Changing a nanobody against bacterial oxaloacetate decarboxylase

The target, bacterial oxaloacetate decarboxylase or possibly one domain of it: MVKVSDGGDISQLTAATPSSAPVQVAAPAGTGTPVTAPLAGTIWKVIVSEGQTVAAGDVLLILETMKMETEIRAAQAGTVRGIAVKSGDAVAVGDTLLTLA

The starting nanobody: QVQLVESGGGLVQAGGSLKVSCAASGRGFRYLYMAWFRQAPGKEREFVSGINYRGDTKYADSVKGRFTISRDNTKNTVSLQMDSLKPEDTAVYYCAAAFGGELGRVSESYFDYWGQGTQVTVSS

Predicted structure:
């Protein structure tokens, strides 16, 4: 069939190539290393502040899972940026908690 | 959440020693940045000493060498041993705490939790 056209043209539903408008939903790539949740749970407390310099092994925040406290530590030295969570927030595995630059 | 209660204040003669203590209740004492501030009558509250969660310490220049801050994570207490006391040390001493604090943070605005204060009076 050279075209399929019964009533509403199917091209209307396919027209949603995202029209070229850029969506600025994230910080530029390469500005740091995201620190993500290794387990689902609830943020108990964020130990660091925005802009704080940390060394490898420093505690960044505490995640509470099934009555267990899990320390989320810096894998490397860096500066804390983009803290995305606060006490009481639920997180899933892989959710970004903050960025180290 | 965190509640702080100071104790150990009192009257002491110049050259003497006194220890003030801060008992913390609530969760997460071992992660707190803890500090002592003091306020003399008619003066602004000033930083005296701080101790971070790793046990690193900082002192105001006016007390360095005379005061020693320590923490006991099993008893959830922070103590300030004050030796060689001078009349200028007379003040209300406040215990303060914050999550997310670091030793360079000496302004009172960085601290979220405060005790009621304990009076220290040094007579000449």
């Amino acid at each position: 069939m050279v075209k399929v056209s019964d009533g509403g043209d199917i091209s209307q539903l396919t027209a949603a190539t995202p029209s070229s408008a850029p969506v600025q939903v994230a910080a530029p790539a390469g500005t740091g290393t995201p620190v993500t949740a290794p387990l689902a749970g609830t943020i108990w407390k964020v130990i660091v502040s925005e802009g704080q310099t940390v060394a490898a092994g420093d505690v960044l925040l505490i995640l509470e899972t099934m009555k267990m406290e899990t320390e989320i530590r810096a894998a490397q030295a860096g500066t804390v940026r983009g803290i995305a969570v606060k006490s009481g927030d639920a997180v899933a595995v892989g959710d970004t908690l903050l960025t180290l630059a | 959440q965190v509640q702080l209660v100071e104790s150990g204040g009192g009257l002491v003669q110049a050259g003497g020693s006194l220890k003030v203590s801060c008992a913390a209740s609530g969760r997460g004492f071992r992660y707190l940045y803890m500090a002592w501030f003091r306020q003399a009558p008619g003066k602004e509250r000033e930083f005296v000493s701080g101790i971070n969660y790793r046990g690193d310490t900082k002192y105001a220049d006016s007390v360095k060498g005379r005061f020693t801050i320590s923490r006991d994570n099993t008893k959830n207490t922070v103590s300030l041993q004050m030796d060689s006391l001078k009349p200028e040390d007379t003040a209300v001493y406040y215990c303060a705490a914050a999550f997310g604090g670091e030793l360079g943070r000496v302004s009172e605005s960085y601290f979220d939790y405060w005790g009621q204060g304990t009076q220290v009076t040094v007579s000449s």

The site on the target comprises Trp44, Lys45, Val46, Gln52, Ile62, Glu64, Glu69, Glu71 and Arg73 in strands, and Ile47, Val48, Asp58 and Val59 in loops. Numbering runs sequentially along each chain, with no antibody scheme. All structures and binding changes here come from computer prediction, with nothing measured in a lab. Each step changes the best nanobody so far, called the incumbent, which at first has no reliable pose on the target.

Step 1. What happens on changing glycine 28 to leucine and tyrosine 31 to leucine, two CDR1 positions with no known partners yet?

Result: Predicted affinity is lower, and the starting design stays. The variant has no dependable pose either, so contacts cannot explain the drop.

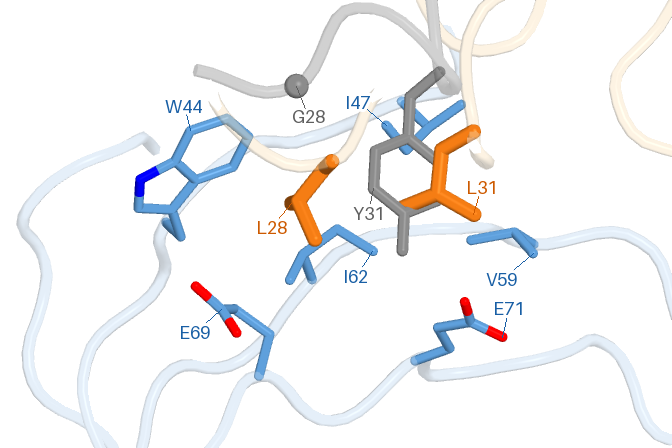
Glycine 28 and tyrosine 31 to leucine near the target's Trp44, Ile62 and Glu71, with old side chains gray, new ones orange and target residues blue. These views use one predicted model apiece and draw its polar contacts as dashes; some don't hold up in repeat predictions, and the text doesn't count them.

Step 2. CDR1's Arg27 also has no defined contacts. What does changing arginine 27 to asparagine do?

Result: The predicted effect is negative. A long, positive side chain becomes short and neutral, but with both poses uncertain, no particular interaction can be blamed.

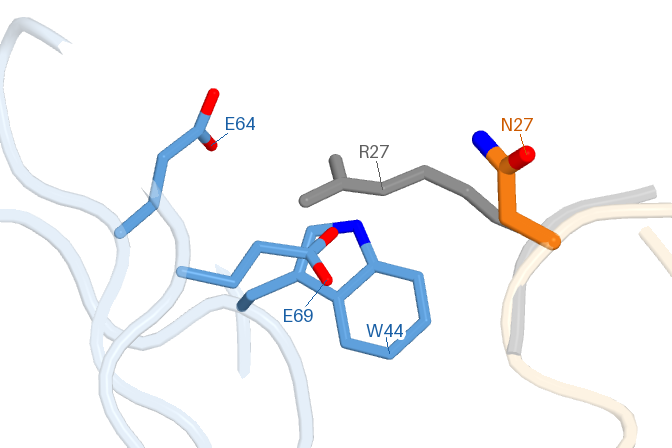
Arginine 27 to asparagine, with the target's Trp44, Glu64 and Glu69.

Step 3. With Tyr31's partners still unknown, how does tyrosine 31 to threonine fare?

Result: This change is expected to hurt. The aromatic ring is gone and the pose remains unresolved, leaving the cause open.

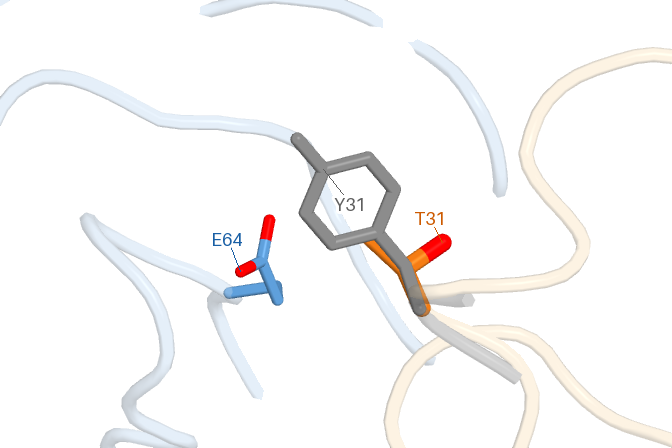
Tyrosine 31 to threonine near the target's Glu64, with the old binder laid onto the new pose.

Step 4. In CDR3, Gly100 has no established contacts. What follows from changing glycine 100 to lysine?

Result: Computed binding goes up, and this variant becomes the incumbent. A pose emerges in which Lys100 grazes the target's Val46, Ile47 and Ser49. Such light contact explains little; replacing a flexible glycine may steady the loop.

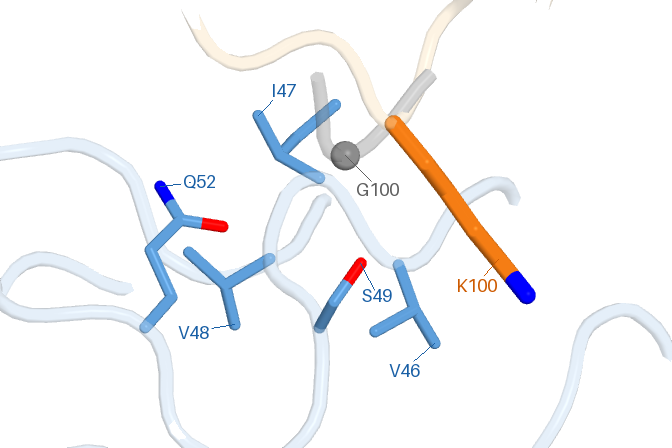
Glycine 100 to lysine, with the target's Val46, Ile47 and Ser49.

Step 5. CDR1's Gly28 now brushes the target's Trp44. What is the effect of glycine 28 to alanine?

Result: Predicted binding is sharply reduced, and the pose becomes unreliable. Glycine may permit a backbone bend or close approach that even a methyl group obstructs, which would also fit the leucine variant.

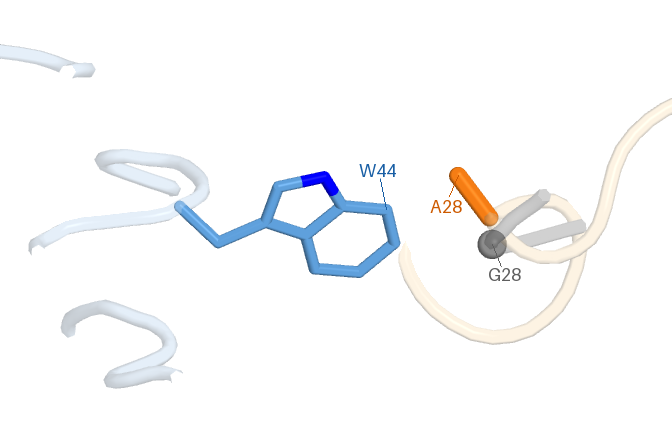
Glycine 28 to alanine beside the target's Trp44.

Step 6. CDR2's Tyr53 rests against the target's Val59 and hydrogen-bonds to its backbone, while CDR3's Glu102 lies against the target's Gln52. What about tyrosine 53 to isoleucine together with glutamate 102 to aspartate?

Result: Predicted binding is essentially unchanged, so the incumbent stays. Ile53 only skims the target's Ile47, and Asp102 has no lasting partner. The binder's Tyr31 gains packing against Ile47, perhaps offsetting those losses.

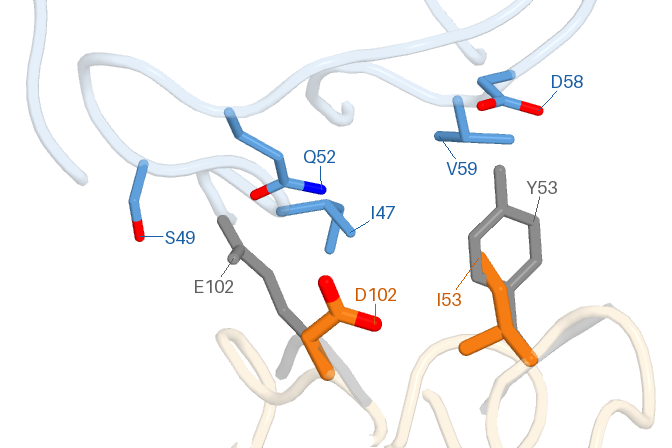
Tyrosine 53 to isoleucine and glutamate 102 to aspartate, with the target's Ile47, Gln52 and Val59.

Step 7. Lys100 lightly meets the target's Val46, Ile47 and Ser49, and Glu102 meets its Gln52. What comes of lysine 100 to glycine plus glutamate 102 to tyrosine?

Result: The predicted effect is strongly negative, and no trustworthy pose remains. Undoing the earlier gain at position 100 is a plausible cause, although the two changes are not separated here.

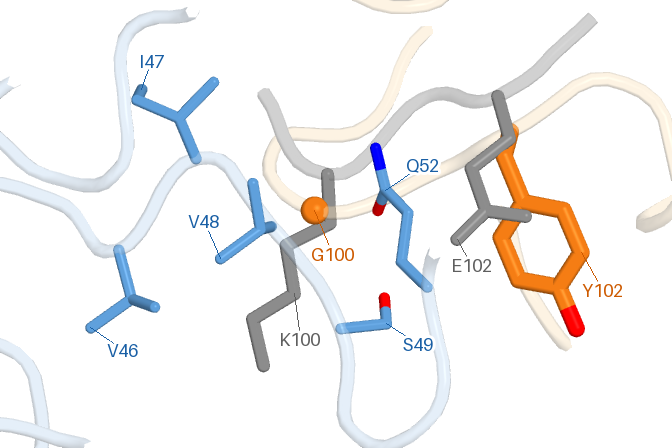
Lysine 100 to glycine and glutamate 102 to tyrosine, with the target's Val46, Ile47, Ser49 and Gln52.

Step 8. Val106 in CDR3 makes no persistent contact with the target. What does valine 106 to threonine do?

Result: Computed binding stays about level, and the change is not kept. Thr106 also lacks a partner, so its added hydroxyl probably has little bearing on the interface.

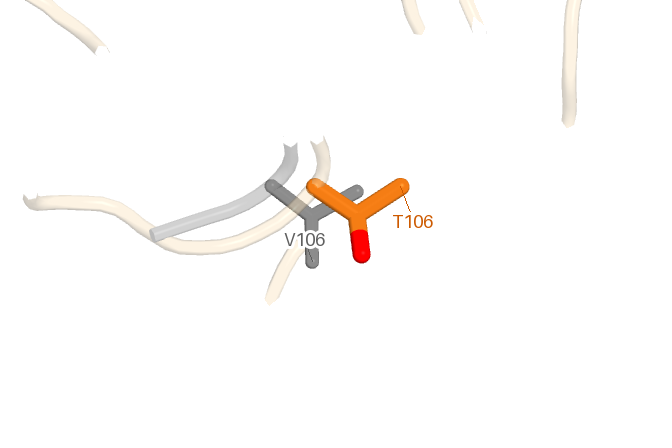
Valine 106 to threonine, with no target residue near enough to draw.

Step 9. CDR3's Phe99 lies against the target's Trp44 and Lys45. How does phenylalanine 99 to arginine turn out?

Result: Predicted affinity is much lower, and the binder loses its defined pose. A neutral ring probably suits the tryptophan and the lysine's hydrocarbon stem, whereas arginine would bring positive charge near another positive charge.

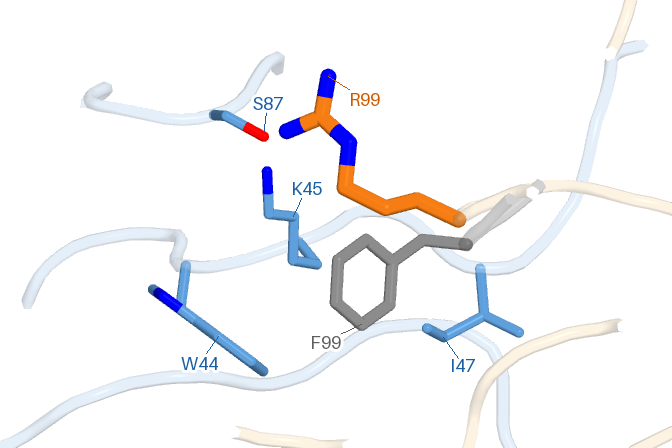
Phenylalanine 99 to arginine near the target's Trp44 and Lys45, with the variant laid onto the earlier design's pose.

Step 10. In CDR3, Gly101 just reaches the target's Ile47, and Glu102 packs against its Gln52. What happens with glycine 101 to serine and glutamate 102 to tyrosine?

Result: Predicted binding is greatly improved, and both changes join Lys100 in the new incumbent. Ser101 packs against the target's Ile47, forms a backbone-to-backbone hydrogen bond with it, and makes further hydrogen bonds to that backbone and to Gln52. Tyr102 keeps the packing on Gln52. The small hydroxyl side chain plausibly pins the loop to the strand's edge, though the gain belongs to the pair.

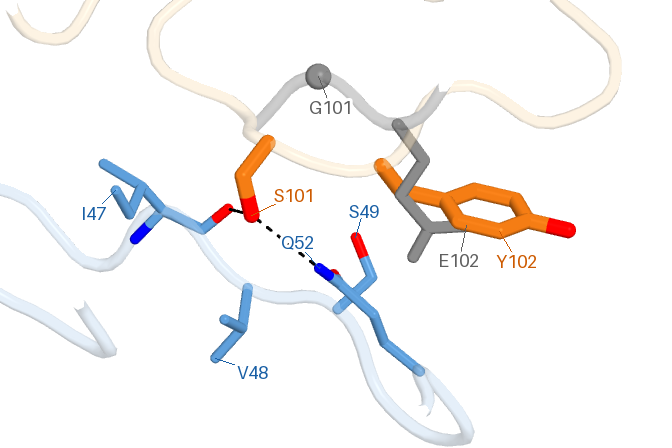
Glycine 101 to serine and glutamate 102 to tyrosine, with the target's Ile47 and Gln52.

Step 11. Tyr102 rests on the target's Gln52. What is the effect of tyrosine 102 to glutamine?

Result: The predicted effect is neutral, and tyrosine stays. Gln102 packs against the same residue, so the ring appears dispensable. This points indirectly to Ser101 as the larger contributor in the previous step.

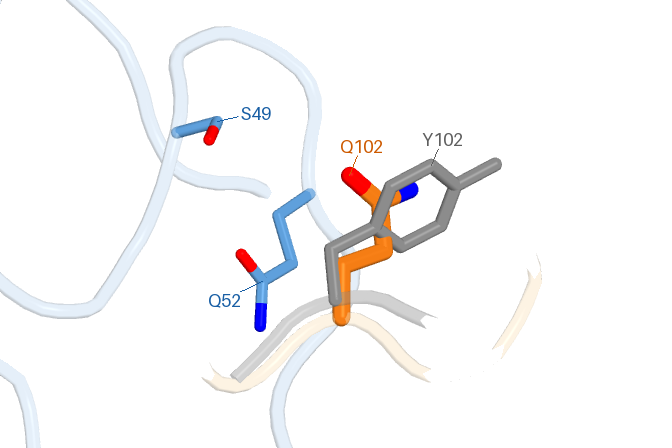
Tyrosine 102 to glutamine, with the target's Ser49 and Gln52.

Step 12. Tyr110 in CDR3 has no regular partner on the target. What about tyrosine 110 to tryptophan?

Result: Predicted affinity is about the same, and the incumbent stands. The larger ring finds no stable contact either, presumably because this position lies outside the interface.

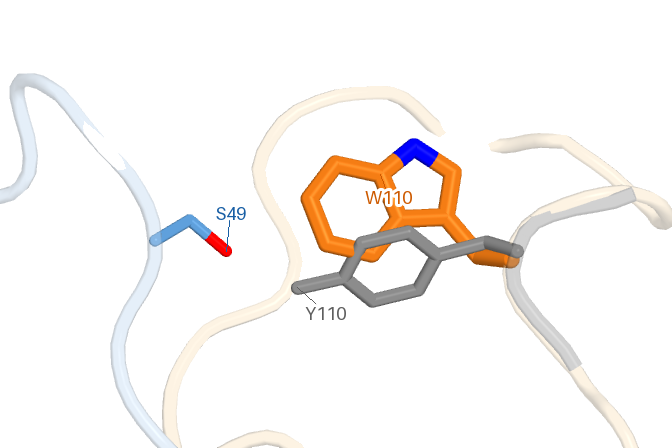
Tyrosine 110 to tryptophan, with the target's Ser49.

Step 13. Arg27 now packs against the target's Trp44 and forms salt bridges with its Glu64 and Glu69. Tyr31 sits against the target's Trp44, Ile62 and Glu71, hydrogen-bonding to the last. What follows from arginine 27 to lysine with tyrosine 31 to phenylalanine?

Result: Computed binding goes down steeply. Lys27 retains the packing and both salt bridges, while Phe31 retains the packing but loses the hydrogen bond. The missing hydroxyl is the visible suspect, but lysine may also be a poorer fit than arginine's broad, flat tip.

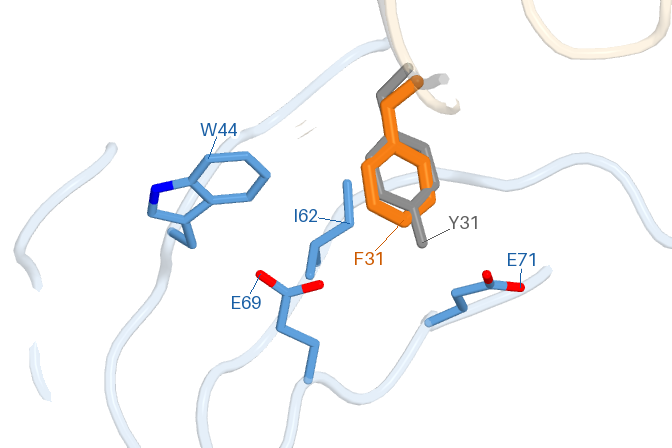
Tyrosine 31 to phenylalanine, with the target's Trp44, Ile62 and Glu71.

Step 14. Arg27 lies on the target's Trp44 and pairs with its Glu64 and Glu69. How does arginine 27 to tyrosine fare?

Result: This change is expected to hurt badly. Tyr27 packs against Trp44 and Glu69 and hydrogen-bonds to Glu69, but both salt bridges vanish. The acidic patch seems to need positive charge, consistent with the earlier loss for neutral asparagine.

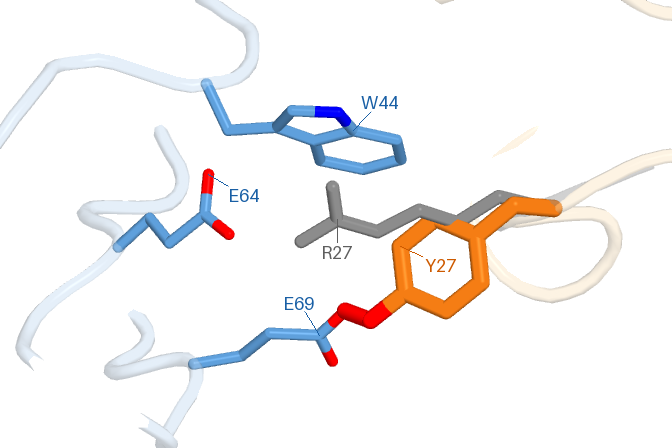
Arginine 27 to tyrosine, with the target's Trp44, Glu64 and Glu69.

Step 15. Ser101 nestles against the target's Ile47 and hydrogen-bonds to its backbone and to Gln52. What does serine 101 to histidine do?

Result: Predicted affinity is far lower. His101 keeps the backbone-to-backbone bond, packs against the target's Ile47, Gln52 and Asp58, and bonds to the backbone of its Val59, but serine's other hydrogen bonds are gone. The binder's Tyr31, Tyr53 and Tyr102 also lose packing on Trp44, Ile47 and Gln52, respectively. The bulkier ring probably displaces the surrounding loops.

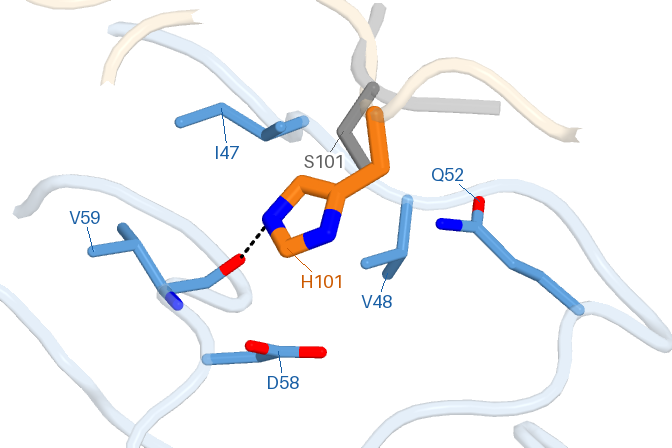
Serine 101 to histidine, with the target's Ile47, Gln52, Asp58 and Val59.

Step 16. Tyr31 touches the target's Trp44 and Ile62 and hydrogen-bonds to its Glu71. What comes of tyrosine 31 to glutamine?

Result: The predicted effect is heavily negative, leaving no credible pose. Glutamine can donate a hydrogen bond but has no ring. Taken with the leucine, threonine and phenylalanine variants, this suggests that the site wants ring and hydroxyl together.

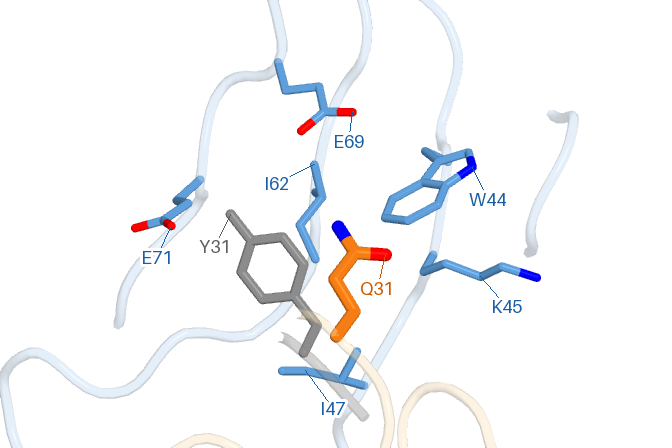
Tyrosine 31 to glutamine near the target's Trp44, Ile62 and Glu71, with the variant laid onto the earlier design's pose.

Step 17. Tyr53 covers the target's Ile47 and Val59 and bonds to the Val59 backbone. What happens on changing tyrosine 53 to aspartate?

Result: Predicted binding is severely reduced. Asp53 holds no steady contact, and the binder's Ser101 loses its packing on Ile47 and one hydrogen bond to that backbone. A short acid likely suits this hydrophobic patch beside the target's Asp58 poorly, whereas nonpolar isoleucine was tolerated in an earlier paired change.

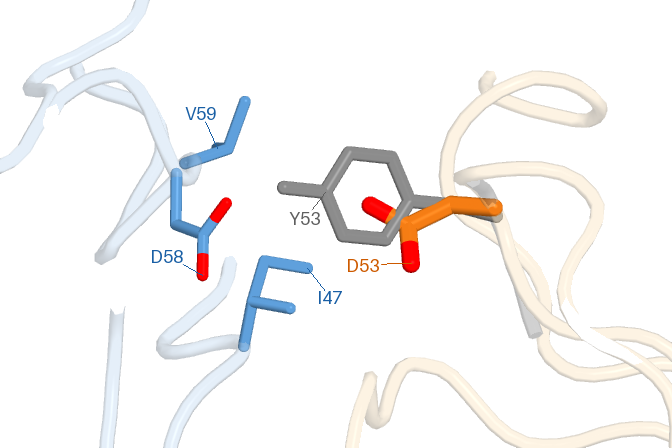
Tyrosine 53 to aspartate, with the target's Ile47, Asp58 and Val59.

Step 18. CDR2's Arg54 packs against the target's Asp58 and forms a salt bridge with it. What is the effect of arginine 54 to lysine?

Result: Computed binding goes up, and the change is kept. Lys54 makes the same packing contact and salt bridge, so the contacts do not explain its advantage.

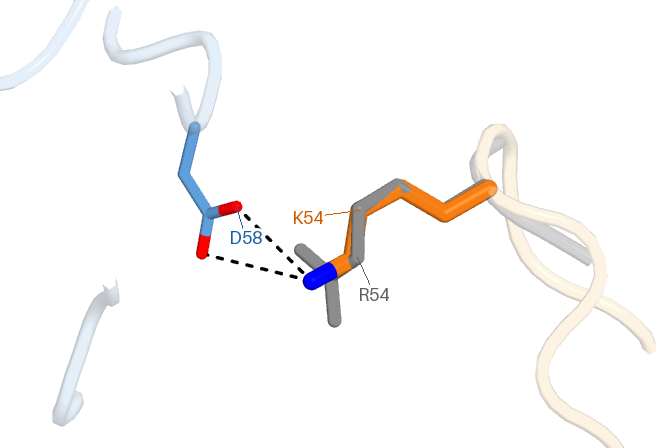
Arginine 54 to lysine beside the target's Asp58.

The best design overall carries Lys54, Lys100, Ser101 and Tyr102. Its predicted binding is far better than the starting design's, although the modelled interface earns only moderate confidence.

Its sequence: QVQLVESGGGLVQAGGSLKVSCAASGRGFRYLYMAWFRQAPGKEREFVSGINYKGDTKYADSVKGRFTISRDNTKNTVSLQMDSLKPEDTAVYYCAAAFKSYLGRVSESYFDYWGQGTQVTVSS

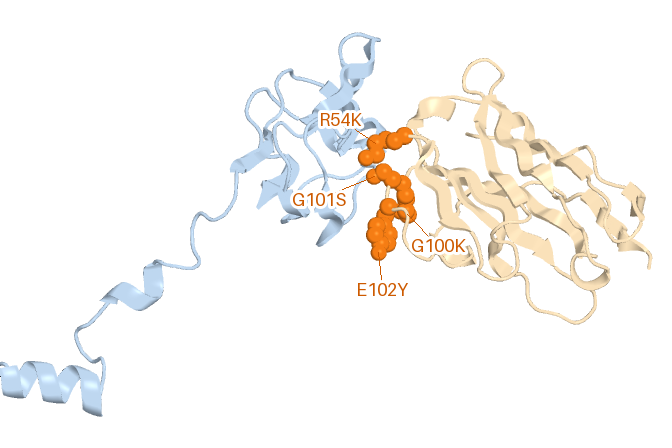
The final complex, with the target pale blue, the binder pale orange and side chains that differ from the start as orange spheres.

Against this target, the predictions favor aromatic packing around Trp44, flanked by positive charges facing the acidic residues. The binder's Arg27, Tyr31 and Phe99 all meet Trp44, with Arg27 also bridging to Glu64 and Glu69 and Tyr31 bonding to Glu71. The binder's Arg30 pairs with Glu71 too, though it lies near the target's like-charged Arg73 and was never varied.

Around the target's Ile47 and Val59, the predictions favor a small hydrogen-bonding serine at binder position 101, a side chain with hydrophobic surface at 53, and lysine at 54 opposite Asp58. Lysine at 100 is preferred to glycine despite making little contact, while 102, 106 and 110 tolerate the single substitutions tried. The predictions argue against adding a side chain at 28, removing the charge at 27, replacing tyrosine at 31, putting an acid at 53 or a positive charge at 99, and crowding position 101.